The target is a DinB-like domain-containing protein from Deinococcus.

Target sequence: MTLKNELALSRPAALTPEIAMGLGMLQMARERTLRTVESLLPGSLDVLVNGHTIGSLLYHIALVELDWLYVEVKQEELPDWCTSLFPIEHRNSDDNLSQVLGDPLSKHLERLSRVRQELLQTYQNMTADDFAKPRSLSHYDVTPEWVLFHLLHHESLHFGQIQTLIRVAGLRDAEFRYLMS

Starting minibinder sequence: RREAVRRRFAELRNDPAARRKHLEKAIALYRDFLPDFRPPSAGPSVSSAADLRPDDFKTEDDLELAVILVQKI

All structures and binding effects described here are computed, not measured.

What happens when the binder's histidine 22, in helix 2, is changed to phenylalanine? Predicted binding is improved. His22 hydrogen-bonds to the target's Asp95 and rests against it, while Phe22 keeps only the packing, so that bond appears dispensable. The binder's Gln71 also gains a hydrogen bond to the target's His90. A larger, nonpolar ring may fit here better, and this mutant becomes the working design.

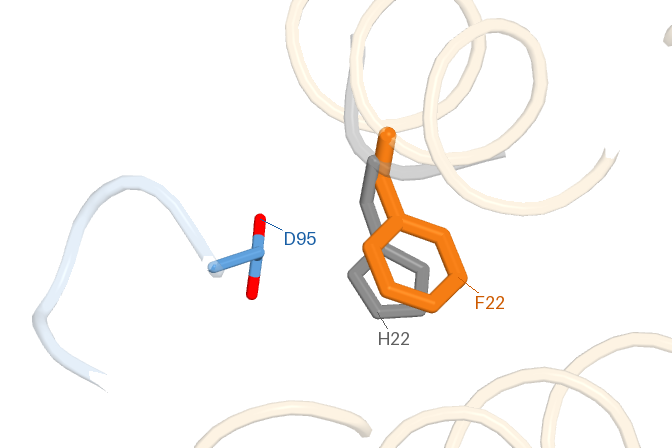
Histidine 22 to phenylalanine beside Asp95, with the old side chain in gray, the new one in orange and target residues in blue. The close-ups each come from a single predicted structure, whose polar contacts are dashed; the description keeps to bonds found in a majority of the models.

How does the binder fare with arginine 7 to tyrosine, leucine 69 to tyrosine and isoleucine 73 to tryptophan? It ranks far lower. In the working design, Arg7 in helix 1 forms a salt bridge with the target's Glu89, Leu69 in helix 3 lies against its Tyr140, and the terminal Ile73 makes a backbone hydrogen bond to its Arg91. The mutant cannot be placed reliably on the target, so lost charge and added bulk are both only suspects.

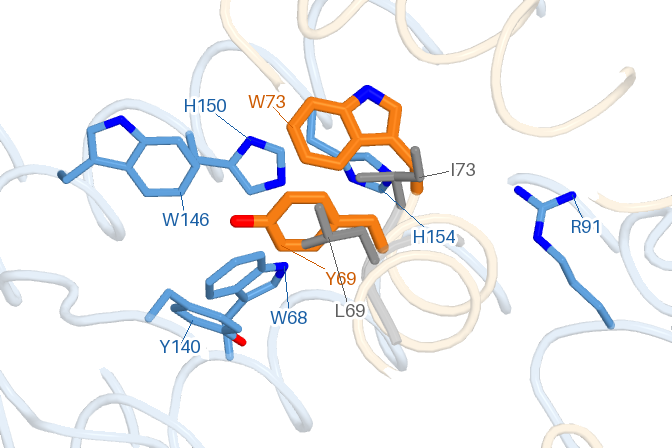
Isoleucine 73 to tryptophan and leucine 69 to tyrosine, with the target's Trp68, Arg91, Tyr140 and Trp146.

Does lysine 72 to arginine, at the end of the binder's helix 3, make a difference? Predicted binding is essentially unchanged. Both side chains form salt bridges with the target's Asp67 and Glu72 and pack against its Asp67 and Trp68. Arg72 adds packing on the target's Val71 and Glu72 and a backbone hydrogen bond to its His150. Either positive residue seems to satisfy this acidic patch, and Lys72 stays.

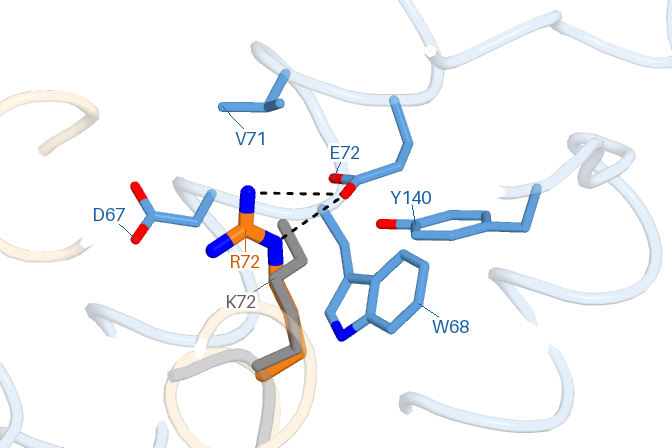
Lysine 72 to arginine, with the target's Asp67, Trp68, Val71 and Glu72.

What follows from leucine 29 to isoleucine, phenylalanine 33 to leucine and leucine 69 to phenylalanine in the binder? Predicted binding is reduced. Phe33, in helix 2, covers the target's His154, Leu157 and His158. The smaller Leu33 loses His158, though its backbone bonds to the target's His150. Position 29 still only grazes the target's Arg91, and position 69 still meets its Tyr140. Losing the ring at 33 is a plausible cause, but the edits are not separated.

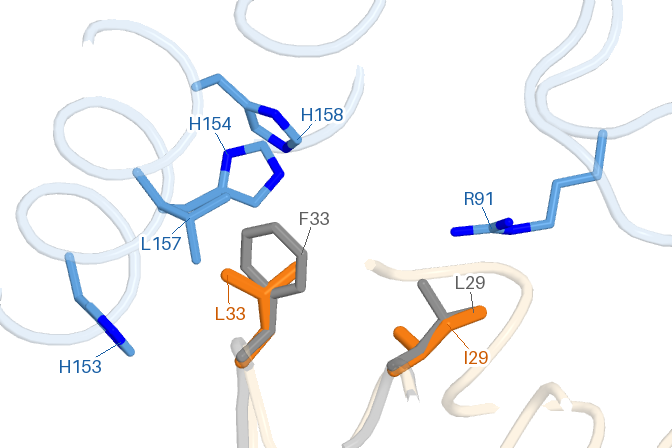
Phenylalanine 33 to leucine and leucine 29 to isoleucine, with the target's Arg91, His154, Leu157 and His158.

And if the binder takes aspartate 32 to methionine, phenylalanine 33 to serine and valine 70 to tryptophan? The calculation strongly disfavors this mutant. Ser33 is too short to cover the target's His154, Leu157 and His158, and Met32, like Asp32, hardly reaches the target. Trp70 keeps valine's contacts with the target's Arg91 and adds packing and a hydrogen bond at its Asp95. Whatever that contributes, it probably cannot offset the uncovered surface.

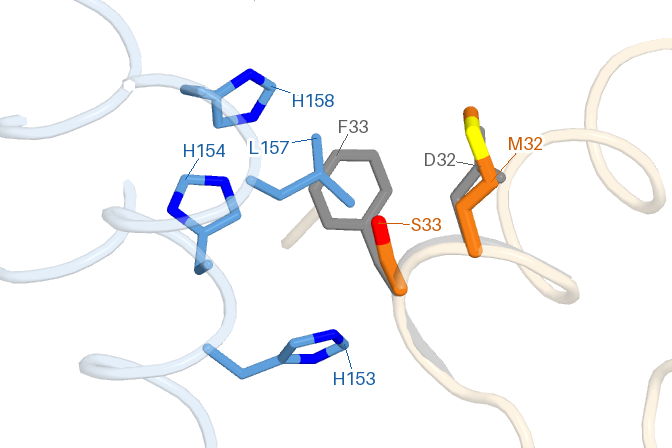
Phenylalanine 33 to serine and aspartate 32 to methionine, with the target's His153, His154, Leu157 and His158.

Where does a binder with lysine 25 to arginine, phenylalanine 33 to tyrosine and aspartate 61 to asparagine stand? It ranks lower. Tyr33 preserves the ring's packing and adds a hydrogen bond to the target's His158, while Asn61 gains one to its His139. Arg25, in helix 2, keeps lysine's bond to the target's Asn96 but loses its Asp94 and Asp95 and comes near its positive Arg91. Repulsion may outweigh the new bonds, although a cost from tyrosine cannot be excluded.

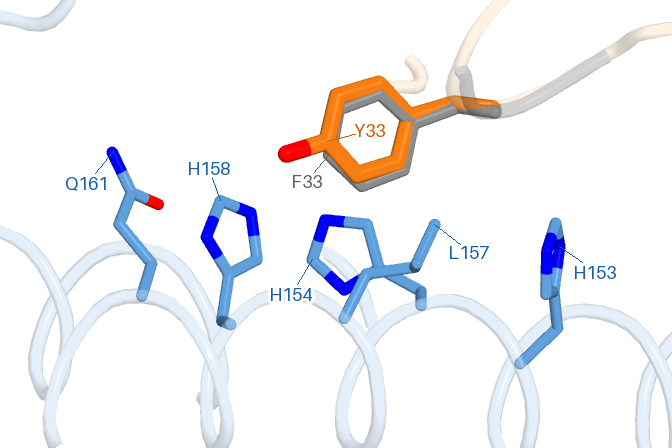
Phenylalanine 33 to tyrosine, with the target's His154, Leu157, His158 and Gln161.

What is the effect of phenylalanine 33 to isoleucine, leucine 34 to methionine and glutamate 64 to aspartate in the binder? Together they are expected to hurt. Ile33 only skims the target helix that phenylalanine packs against. Met34, in the following loop, retains leucine's contact with the target's Trp146. The shorter Asp64 still hydrogen-bonds to the target's His139 but stops packing on it. Thinner contact at 33, 64 or both could explain the decline.

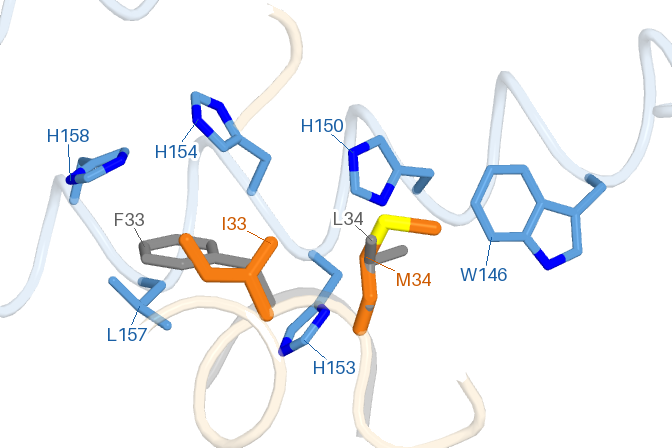
Phenylalanine 33 to isoleucine and leucine 34 to methionine, with the target's Trp146, His154, Leu157 and His158.

How does the calculation treat isoleucine 73 to valine, at the binder's C terminus? The mutant ranks about level with the working design. Val73 keeps the backbone hydrogen bond to the target's Arg91 and adds one to its His60. This residue binds through its main chain, which may be why a small trim matters little. Ile73 is retained.

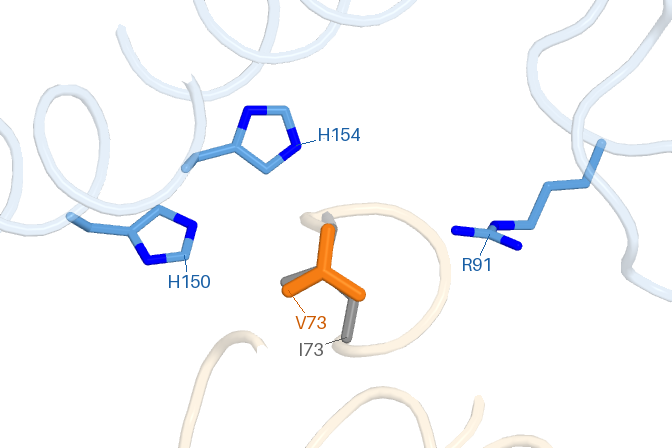
Isoleucine 73 to valine, with the target's Arg91, His150 and His154.

At the binder's other end, what does arginine 1 to methionine do? Predicted binding stays about the same. Arg1 only brushes the target's Asp67, whereas Met1 settles against its Leu63, Asp67 and His90. A chain end is often mobile, so contacts there may be worth little. The edit is not carried into the next mutant.

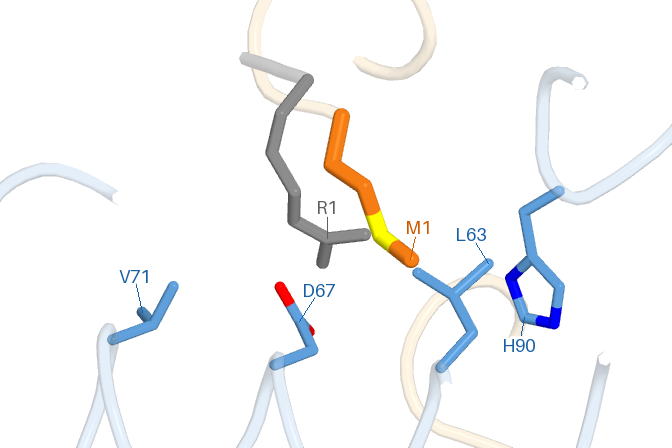
Arginine 1 to methionine, with the target's Leu63, Asp67, Val71 and His90.

What comes of changing the binder's phenylalanine 33 to arginine? Predicted binding is greatly reduced. Arg33 still touches the target's Leu157 but gives up its His154 and His158 and brings a positive charge close to its Arg91. The binder's Ile73 also loses its backbone bond to Arg91. This single edit shows that position 33 matters in its own right, probably because a flat, neutral ring suits the histidine-rich surface.

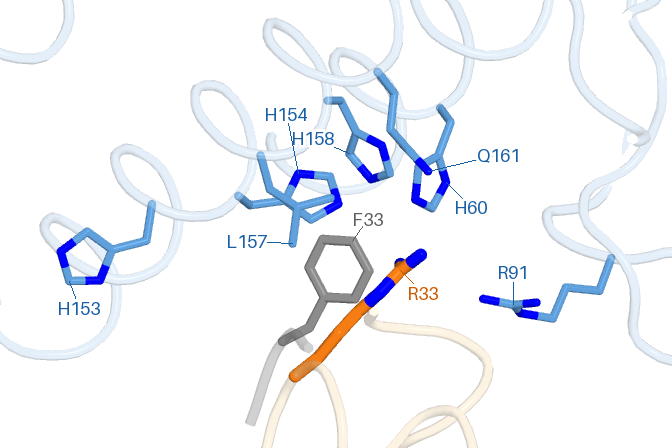
Phenylalanine 33 to arginine, with the target's Arg91, His154, Leu157 and His158.

How do phenylalanine 22 to methionine, phenylalanine 33 to methionine and aspartate 61 to glutamate affect the binder? The mutant ranks much lower. Met22 still packs on the target's Asp95, and Glu61 remains at the fringe of its His139. Met33 shifts to the target's His150 and His154, leaving Leu157 and His158, and the binder's Glu64 loses its hydrogen bond to His139. Nonpolar character alone may be insufficient at 33, though the other edits could share the blame.

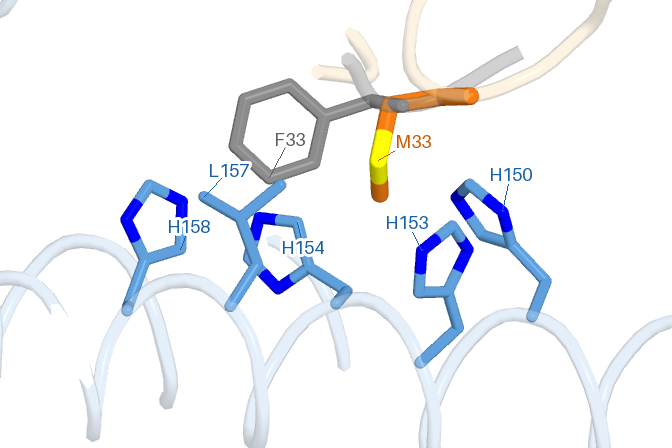
Phenylalanine 33 to methionine, with the target's His150, His154, Leu157 and His158.

What about glutamine 71 to tyrosine, in the binder's helix 3? It is neither favored nor disfavored by the calculation. The backbone hydrogen bond to the target's His90 survives, while glutamine's side-chain bond is exchanged for ring packing on the target's His90 and Arg91. The trade appears even, and Gln71 stays.

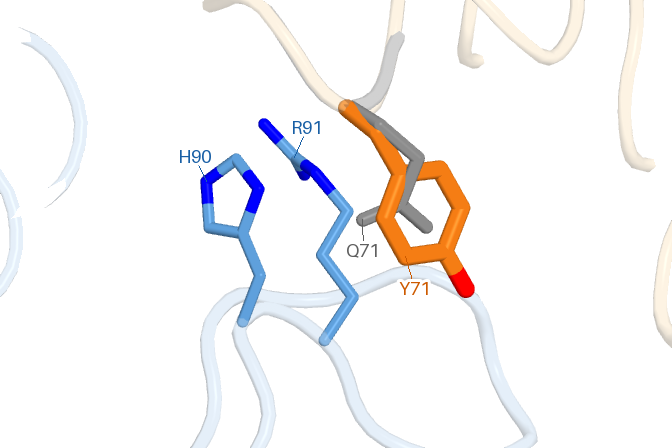
Glutamine 71 to tyrosine, with the target's His90 and Arg91.

Earlier in the same helix, how does leucine 65 to tryptophan fare? It is expected to hurt binding. Leu65 packs against both His139 and Tyr140 of the target, but Trp65 touches only His139. The binder's Phe37 gains contact with the target's Trp146, evidently without making up the loss. The larger ring probably fits this spot less well than leucine.

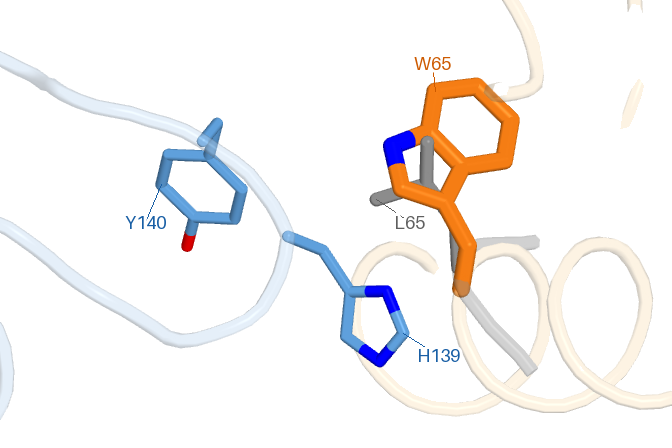
Leucine 65 to tryptophan, with the target's His139 and Tyr140.

Does the binder's valine 70 to glutamine shift the ranking? The mutant holds about the same rank. Both residues pack on the target's Arg91 and hydrogen-bond to it through the backbone. This position in helix 3 seems to tolerate a polar side chain, and the working design keeps Val70.

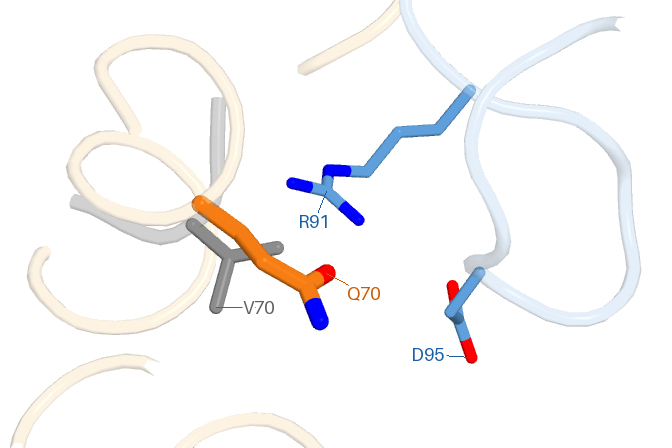
Valine 70 to glutamine, with the target's Arg91 and Asp95.

Next door in the binder, what results from leucine 69 to valine? Predicted binding is reduced. Leu69 reaches the target's Tyr140, while the shorter Val69 makes no consistent contact with the target. Lost nonpolar packing is the likely reason, and valine's weaker preference for helices may add to it.

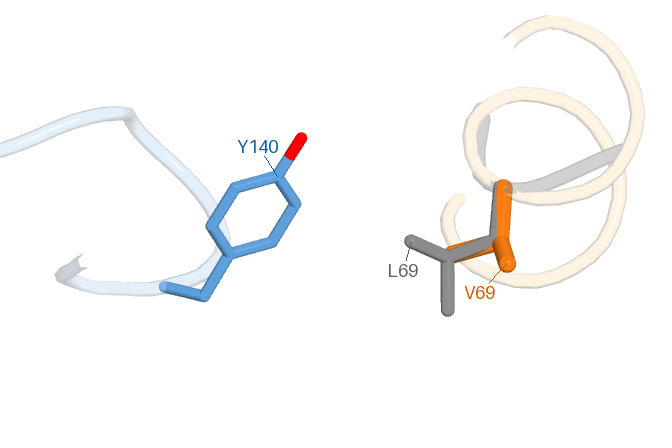
Leucine 69 to valine, with the target's Tyr140.

How is the binder's leucine 65 to aspartate judged? The calculation disfavors it. Asp65 keeps contact with the target's His139 but loses its Tyr140, just as tryptophan does, and the binder's Glu64 stops packing on His139. A bulky ring and a short acid thus share a defect, suggesting that leucine's value lies in spanning both target rings.

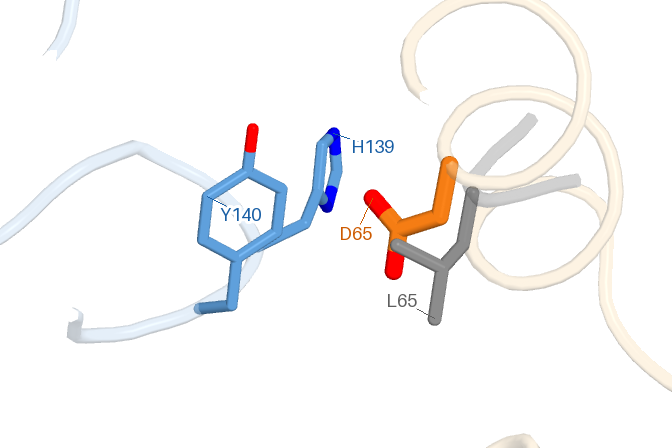
Leucine 65 to aspartate, with the target's His139 and Tyr140.

What happens when the binder combines arginine 1 to methionine, valine 70 to serine and lysine 72 to arginine? Predicted binding is improved, and this mutant becomes the working design. Met1 has no stable target contact this time. Ser70 gives up packing on the target's Arg91 but keeps the backbone bond. Arg72 again holds the salt bridges to the target's Asp67 and Glu72, extending to its Val71 and His150, and the binder's Ala4 now touches the target's Glu89. Met1 and Arg72 each make little difference alone, and Ser70 is never tried alone, so no single edit can be credited.

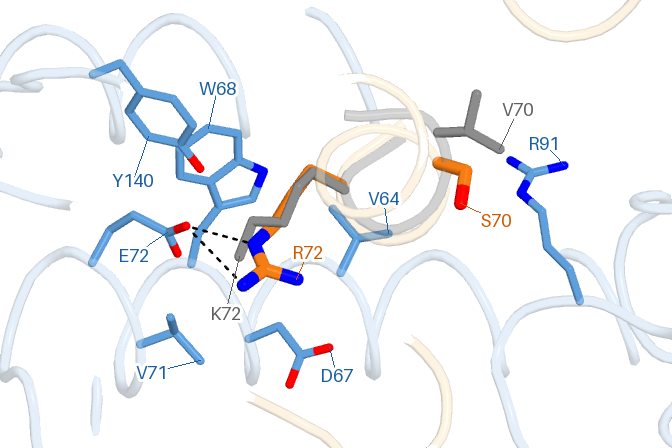
Lysine 72 to arginine and valine 70 to serine, with the target's Asp67, Trp68, Val71, Glu72 and Arg91.

This mutant, carrying Met1, Phe22, Ser70 and Arg72, is the best overall. It ranks far higher than the starting design, and its interface is predicted with confidence.

Final sequence: MREAVRRRFAELRNDPAARRKFLEKAIALYRDFLPDFRPPSAGPSVSSAADLRPDDFKTEDDLELAVILSQRI

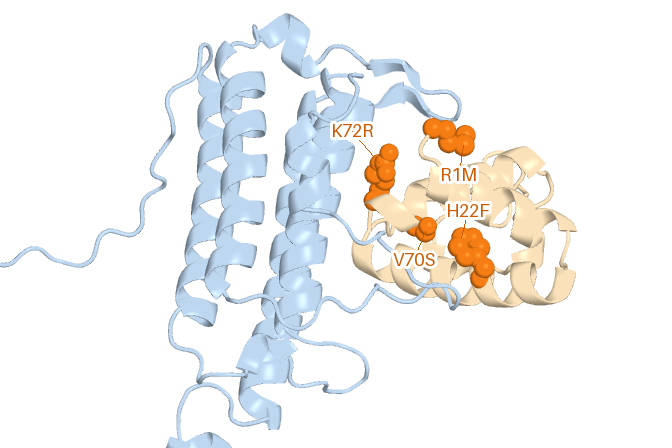
The final complex, with the target in pale blue, the binder in pale orange and the side chains that differ from the start as orange spheres.

For this target, the predictions favor phenylalanine at binder position 33, lying across the target's His154, Leu157 and His158. Arginine there is strongly disfavored, and every combination that replaces this phenylalanine ranks lower. They also favor leucines at binder positions 65 and 69 against the target's Tyr140, and phenylalanine over histidine at 22 beside its Asp95. Tryptophan or aspartate at 65 and valine at 69 are best avoided.

Around this packing, the best design places positive side chains against the target's acids: lysine or arginine serves at 72 for Asp67 and Glu72, while Arg7 pairs with Glu89 and Arg8 with Asp95. It also keeps Lys25 at the target's Asp94 and Asn96, and Glu64 at its His139, although among these only position 72 is varied alone. Binder positions 70, 71 and 73 hold the target's His90 and Arg91 through backbone bonds and tolerate some side-chain variety. Positive charge near the target's Arg91 appears unfavorable, and extra contacts alone do not reliably improve predicted binding.